Nanobody design against a DUF1971 domain-containing protein from Rhodobacterales

Target sequence: MTDMLPKNAVHYATSRFTHETLPDKLRKDHSTKAGVWGLLVVQSGELLLRREDKEDFVITAGEVAVFAPQEVHSIEAMDNVEFEVQFHRQEAPDAA

Starting nanobody, numbered sequentially along the chain: QVQLVESGGGLVQAGGTLKLSCAASGSTSSILAMAWYRQAPGKQRELVASIVINGNTYYADSVKGRFTISKDNAENTLYLRMNSLKPEDTAVYYCKANAFEGGRNQLYWGQGTQVTVSS

Structure prediction before any mutation:
């Protein structure tokens, strides 16, 4: 399984959220495109990351968590959370 | 496995400056973020500042504008430059690394370095 953030994945976008601004579609099961990794970074409060067929992760201030490309996941924001998702792109290994 | 060793703590008068270092060794390529935490006697350990692999930094409100976190990627060394120190900054300062390996969050902590700020 590709359960590691590749060293050659390049940060290309950041989306910032609070408990109030987190879109409903991110609270529901969804996935990223092929080659797109997400790094969750929590500034304050806590959130829960659910990933398909893996243990749930509670993430608090000063912690990070990863979700893999095309992996179904959802985010549950708890309390007065402030966090961001830093998206990283790896060149598609199977472009042909 | 990651090992973290802090240094640079000590006794300083209020208003003074210190620079803490945290040398990381071992499987450092798996590190996604590093942070400084501190724990004063009788209090819970609290986040001071963190830095993520893309270079973004985050600071606790109580230290914003006075402390600067940075990382030397070539030396795998995390720094905390602390200016305008106050007695309430007195604590043991811990280095933390957050790594991602085998589908798991992995947390590594140093043993801590004492910072004492006298009035």
């Amino acid at each position: 399984m590709t359960d590691m953030l590749p060293k050659n994945a390049v940060h290309y976008a950041t989306s910032r959220f609070t408990h109030e601004t987190l879109p409903d579609k991110l609270r529901k099961d969804h996935s990223t495109k092929a080659g797109v990794w997400g790094l969750l970074v929590v500034q304050s409060g806590e959130l829960l990351l659910r990933r398909e067929d893996k243990e749930d992760f509670v993430i608090t201030a000063g912690e990070v968590a990863v979700f893999a490309p095309q992996e179904v996941h959802s985010i549950e924001a708890m309390d007065n959370v402030e966090f961001e998702v830093q998206f990283h792109r790896q060149e598609a290994p199977d472009a042909a | 496995q990651v090992q973290l060793v802090e240094s640079g703590g000590g006794l300083v008068q209020a208003g003074g400056t210190l620079k803490l270092s945290c040398a990381a060794s071992g499987s450092t390529s798996s590190i996604l973020a590093m942070a400084w935490y501190r724990q004063a006697p009788g209090k819970q350990r609290e986040l001071v500042a963190s830095i993520v692999i893309n270079g973004n930094t985050y600071y606790a409100d109580s230290v914003k504008g006075r402390f600067t976190i940075s990382k030397d990627n070539a030396e795998n060394t995390l720094y905390l430059r602390m200016n305008s120190l106050k007695p309430e900054d007195t604590a043991v300062y811990y280095c933390k690394a957050n790594a991602f390996e085998g589908g798991r969050n992995q947390l590594y902590w140093g043993q801590g370095t004492q910072v004492t700020v006298s009035s």

Nothing was tested at the bench, so all structures and effects on binding are computed predictions.

1. The predicted outcome of I53S/G102S/N105L for engagement of the target was a loss, and the starting design remained the baseline. Binder I53 in CDR2 had grazed target L5, while in CDR3, G102 had lain near target D3 and N105 near target F57, V64 and A65. The variant could not be placed reliably on the target, and these faint original contacts did not explain why.

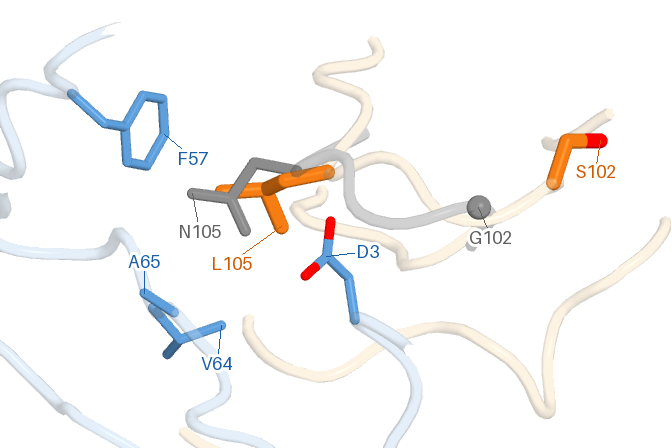
Binder N105L and G102S near target D3, F57, V64 and A65, with old side chains gray, new ones orange and target residues blue. These views use one predicted model apiece and draw its polar contacts as dashes; the discussion ignores those that don't recur across predictions.

2. Adding L32K/K96R/N105S to the binder was expected to weaken binding, and the mutations were dropped. Binder L32 in CDR1 had rested against target L5 and L39, K96 in CDR3 had hydrogen-bonded to the target G62 backbone, and N105 had made only glancing contact. No dependable complex emerged. A charged lysine facing two leucines was a plausible cause, although it was not tested alone.

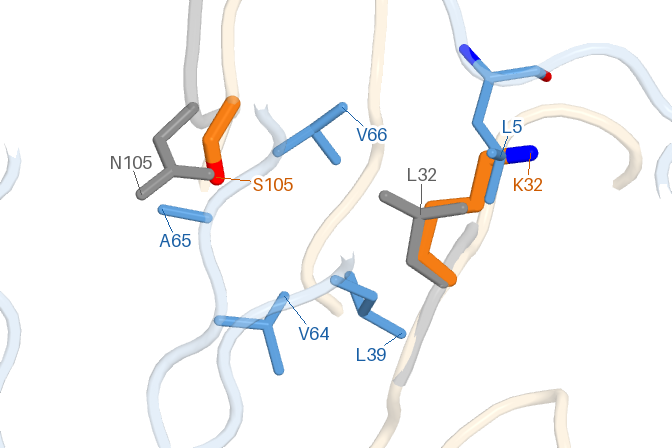
Binder N105S and L32K, overlaid on the earlier design's pose, with target L5, L39, V64, A65 and V66.

3. The A33V/N98Y/G103H variant was predicted to bind less strongly than the baseline and was set aside. Binder A33 (CDR1) and N98 (CDR3) had both touched target V64, with N98 also hydrogen-bonding to its backbone. Binder G103 (CDR3) had used its own backbone to bond to target D3 and R51. All three side chains grew, and the binding geometry became uncertain. Crowding around target V64 or the loss of glycine's flexibility could have been responsible.

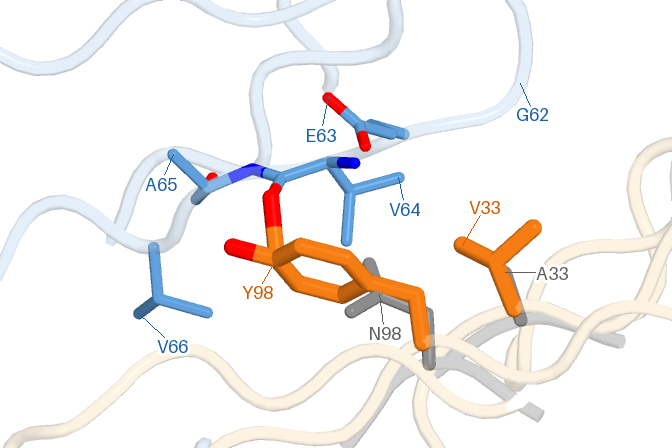
Binder N98Y and A33V beside the target stretch from G62 to V66.

4. Benchmarked against the baseline, the N98Q/N105P variant ranked about equally for predicted binding and was not adopted. The longer binder Q98 kept the hydrogen bond to the target V64 backbone and also reached target E63, while binder P105 settled against target F57. Binder L32, V52 and N56 gained contacts with target M4, V64 and Q86, respectively. However, binder K96 lost its bond to target G62 and binder F100 left target V66, so gains and losses may have cancelled.

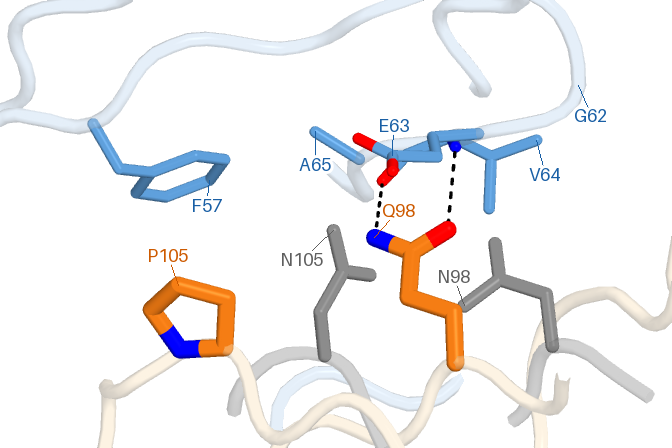
Binder N98Q and N105P with target F57, G62, E63, V64 and A65.

5. A33P/I53Y probably impaired binding, according to the prediction, and the baseline stood. Binder A33 had sat against target V64, and I53 had only brushed target L5. The variant had no well-defined position on the target. Proline restricts the backbone and removes its amide hydrogen, while tyrosine needs more room than isoleucine, so either might have disturbed the binding loops.

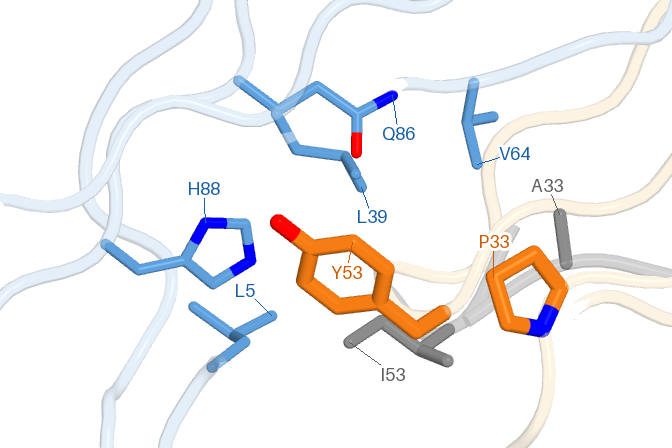
Binder I53Y and A33P, superposed on the earlier design's pose, with target L5, L39, V64, Q86 and H88.

6. In silico, L32S/Y58F/G103P lowered affinity for the target, and it was discarded. Binder Y58 in CDR2 had lain across target V41, Q43 and E84 and hydrogen-bonded to E84 and Q86. Phenylalanine lacked its hydroxyl, serine shortened the side chain facing target L5 and L39, and proline constrained the backbone that had bonded to target D3 and R51. Each was a possible liability, and no trustworthy complex was available to separate them.

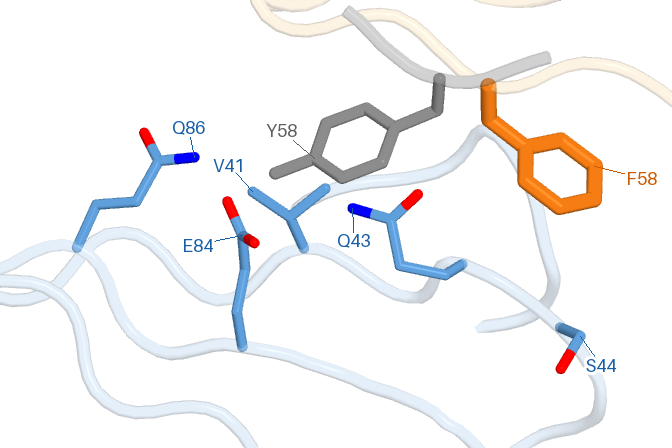
Binder Y58F with target V41, Q43, S44, E84 and Q86.

7. For I53L/F100H, the computed outcome for target engagement was a loss, leaving the baseline unchanged. Binder F100 in CDR3 had nestled against target D3, M4 and V66, whereas I53 had been peripheral. The variant's placement was unresolved. The smaller, more polar histidine ring may have suited the methionine and valine poorly, though the leucine could also have contributed.

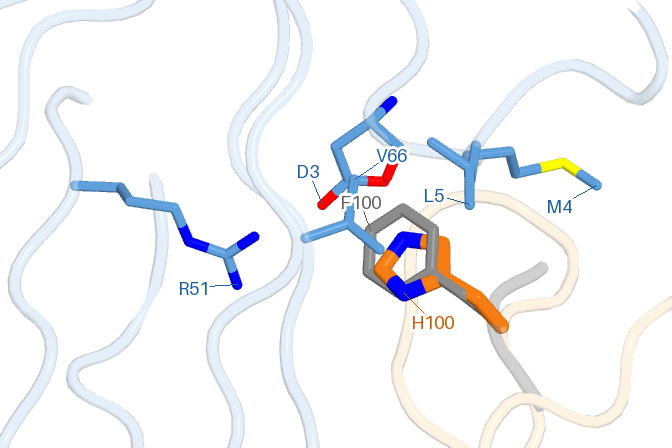
Binder F100H with target D3, M4, L5, R51 and V66.

8. Adding N54Y/G102T to the binder was expected to leave binding about the same, and the baseline was kept. Binder N54 in CDR2 had hydrogen-bonded to target H11 and Q86; the tyrosine instead leaned on target L5, L39 and H88. Binder T102 stayed at the fringe of target D3, and binder K96 gained a salt bridge with target E63. The new contacts apparently made up for the lost hydrogen bonds without surpassing them.

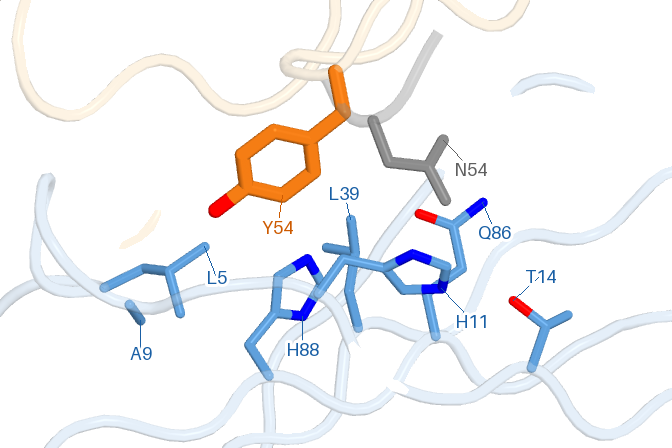
Binder N54Y with target L5, A9, H11, T14, L39, Q86 and H88.

9. The I53A/F100W variant was modelled as binding less strongly than the baseline and was not carried forward. Alanine trimmed the binder side chain near target L5, and tryptophan enlarged the ring against target D3, M4 and V66. No convincing arrangement was found. Together with F100H, this hinted that phenylalanine fitted its site closely, but both variants had also changed binder I53.

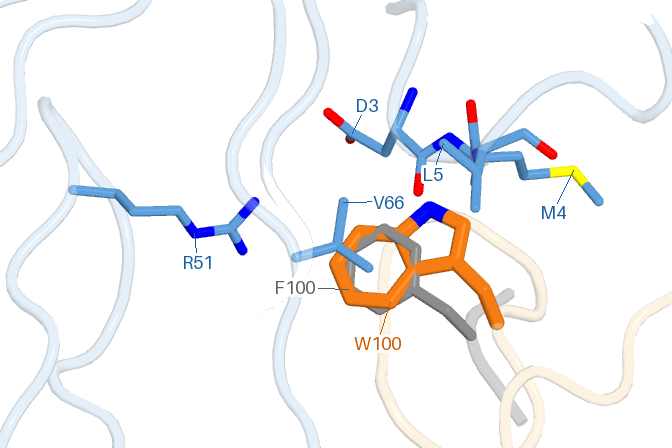
Binder F100W, laid over the earlier design's pose, with target D3, M4, L5, R51 and V66.

10. Benchmarked against the baseline, L32D/N56G/E101V ranked lower for predicted binding and was dropped. Binder N56 (CDR2) had only skimmed target T14, E84 and Q86, and E101 (CDR3) had skimmed target D3 and M4. Binder L32 had made the firmest contact, with target L5 and L39. Although the new geometry was uncertain, the cost of burying a charged aspartate against leucines offered a reasonable explanation.

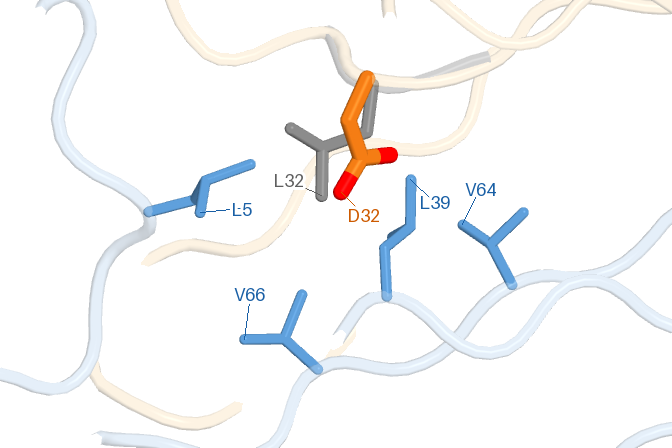
Binder L32D, overlaid on the earlier design's pose, with target L5, L39, V64 and V66.

11. I53V/G102H/G103P probably impaired modelled binding, so the starting design stayed as the baseline. Binder I53 and G102 had made slight contact with target L5 and D3, respectively, but G103 had bonded through its backbone to target D3 and R51. The variant could not be positioned with confidence. Replacing adjacent glycines, one with proline, may have prevented CDR3 from taking the shape those bonds required.

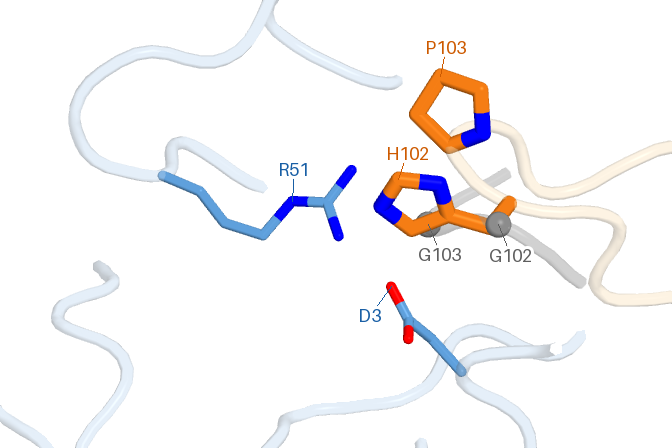
Binder G103P and G102H near target D3 and R51.

12. In silico, S29E/N54T/N98W raised affinity for the target by a large margin, and the variant became the baseline. In CDR1, binder S29 had scarcely reached target K7, whereas E29 lay against K7 and M4, placing a negative charge near the lysine. Binder T54 rested on target H11 and Q86, retaining only the hydrogen bond to Q86. Binder W98 covered target E63 and V64 and preserved the bond to the V64 backbone.

Nearby, binder framework residue Y37 exchanged its hydrogen bond to the target A61 backbone for one to E63. Binder S50 replaced K96 in bonding to the target G62 backbone, and binder Y58 gained contact with target A61. Tryptophan's broad ring may have covered this strand better than asparagine or glutamine had, but no single mutation could be credited.

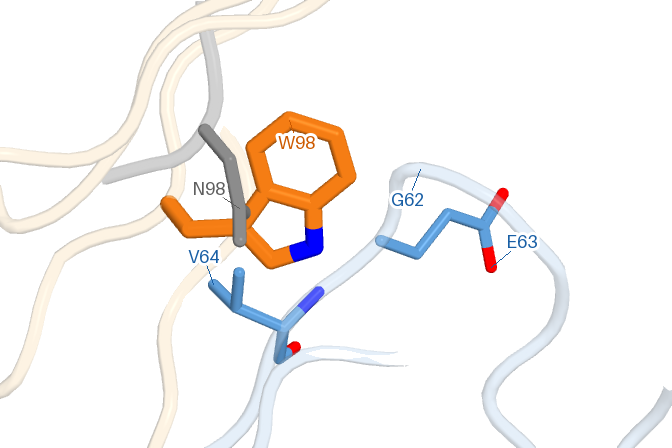
Binder N98W with target G62, E63 and V64.

13. The predicted outcome of N56F/F100Y/G103Y for engagement of the target was a loss, so S29E/N54T/N98W remained the baseline. Binder F56 gained contact with target V41 and Q43. Binder Y100 kept the phenylalanine's contacts with target D3, M4, W37, V66 and A68, but not R51. Binder Y103 lay against target T2 and D3 without glycine's backbone hydrogen bonds to D3 and R51. The added aromatic surface seemingly did not compensate for those bonds.

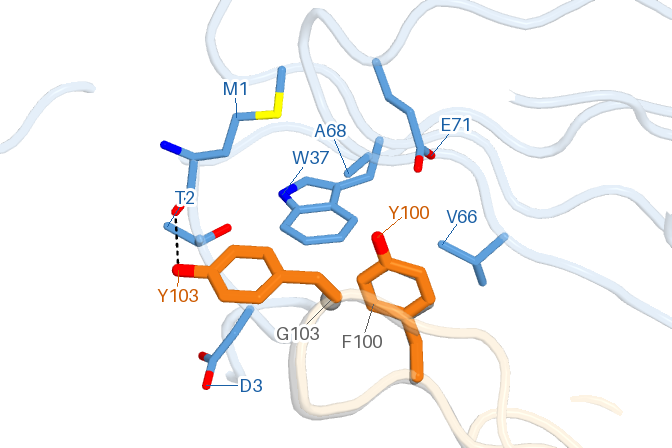
Binder F100Y and G103Y with target M1, T2, D3, W37, V66, A68 and E71.

14. Adding S30N/L32V to the binder was expected to tighten binding, and both mutations entered the baseline. Binder S30 in CDR1 had made no consistent contact, and N30 just reached target M4. Binder V32 kept the leucine's contacts with target L39 and V66 but gave up L5. Binder I53 now met target L39, while binder F100 lost contact with target R51. The shorter, still nonpolar valine may have let the loops sit closer around target L39, although its effect was not separated from that of S30N.

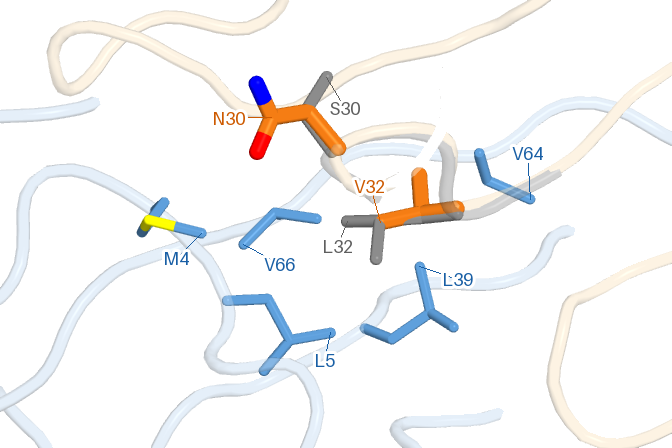
Binder L32V and S30N with target M4, L5, L39, V64 and V66.

15. The F100T/G102S variant was predicted to bind far less strongly than the baseline and was rejected. Binder F100 had contacted target D3, M4, V66 and A68, and G102 by this stage shared a backbone hydrogen bond with target D3. No reliable complex was obtained. Threonine was probably too small and polar to replace the ring, and serine may have restricted the neighboring turn.

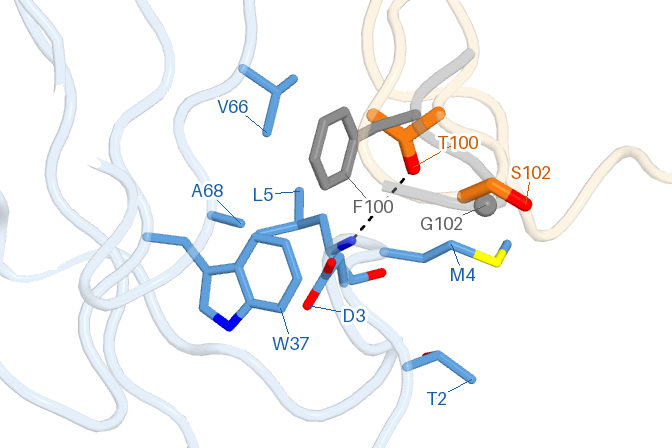
Binder F100T and G102S with target T2, D3, M4, L5, W37, V66 and A68.

16. Benchmarked against the baseline, V32T/N105G ranked far lower for predicted binding and was not kept. Threonine resembles valine in shape but brought a hydroxyl to the binder position facing target L39 and V66. Binder N105, a marginal contact at the start, had come to lie against target F57, A65 and V66 and to hydrogen-bond to the V66 backbone. Glycine removed that side chain entirely. The variant's placement was uncertain, and either mutation could have accounted for the drop.

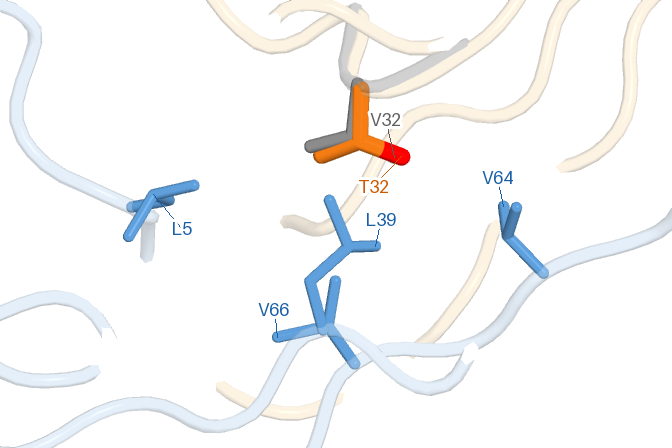
Binder V32T, superposed on the earlier design's pose, with target L5, L39, V64 and V66.

The best design came from variant 14 and carried S29E/S30N/L32V/N54T/N98W. Its predicted binding was far better than that of the starting design, with moderate confidence in the modelled interface.

Final sequence: QVQLVESGGGLVQAGGTLKLSCAASGSTENIVAMAWYRQAPGKQRELVASIVITGNTYYADSVKGRFTISKDNAENTLYLRMNSLKPEDTAVYYCKAWAFEGGRNQLYWGQGTQVTVSS

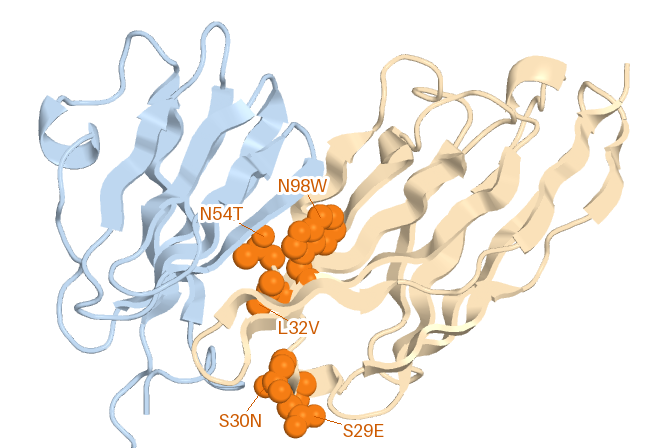
The whole final complex, with the target pale blue, the binder pale orange and side chains that differ from the start as orange spheres.

The predictions favored nonpolar coverage of the target's strand residues L39, V41, V64 and V66, supplied by binder V32, A33, V52, I53 and W98. Binder position 32 did best with valine or leucine. At binder position 98, the best design used tryptophan over target E63 and V64, with a hydrogen bond to the V64 backbone, though a tyrosine-containing variant had fared poorly. Binder Y37, S50 and N105 added hydrogen bonds along the same strand.

At the target's N-terminal loop, the predictions favored phenylalanine at binder position 100, against target M4 and V66, and glycine at 103, whose backbone bonded to target D3 and R51. Toward the edges, they favored glutamate at binder 29 beside target K7, and small polar residues at binder 54 and 56 bonding to target Q86.

Charged or polar residues at binder 32, and all replacements tried at A33, I53, F100 and G103, appeared only in variants predicted to bind worse. These were the changes to avoid, with the caveat that each had been tested alongside other mutations.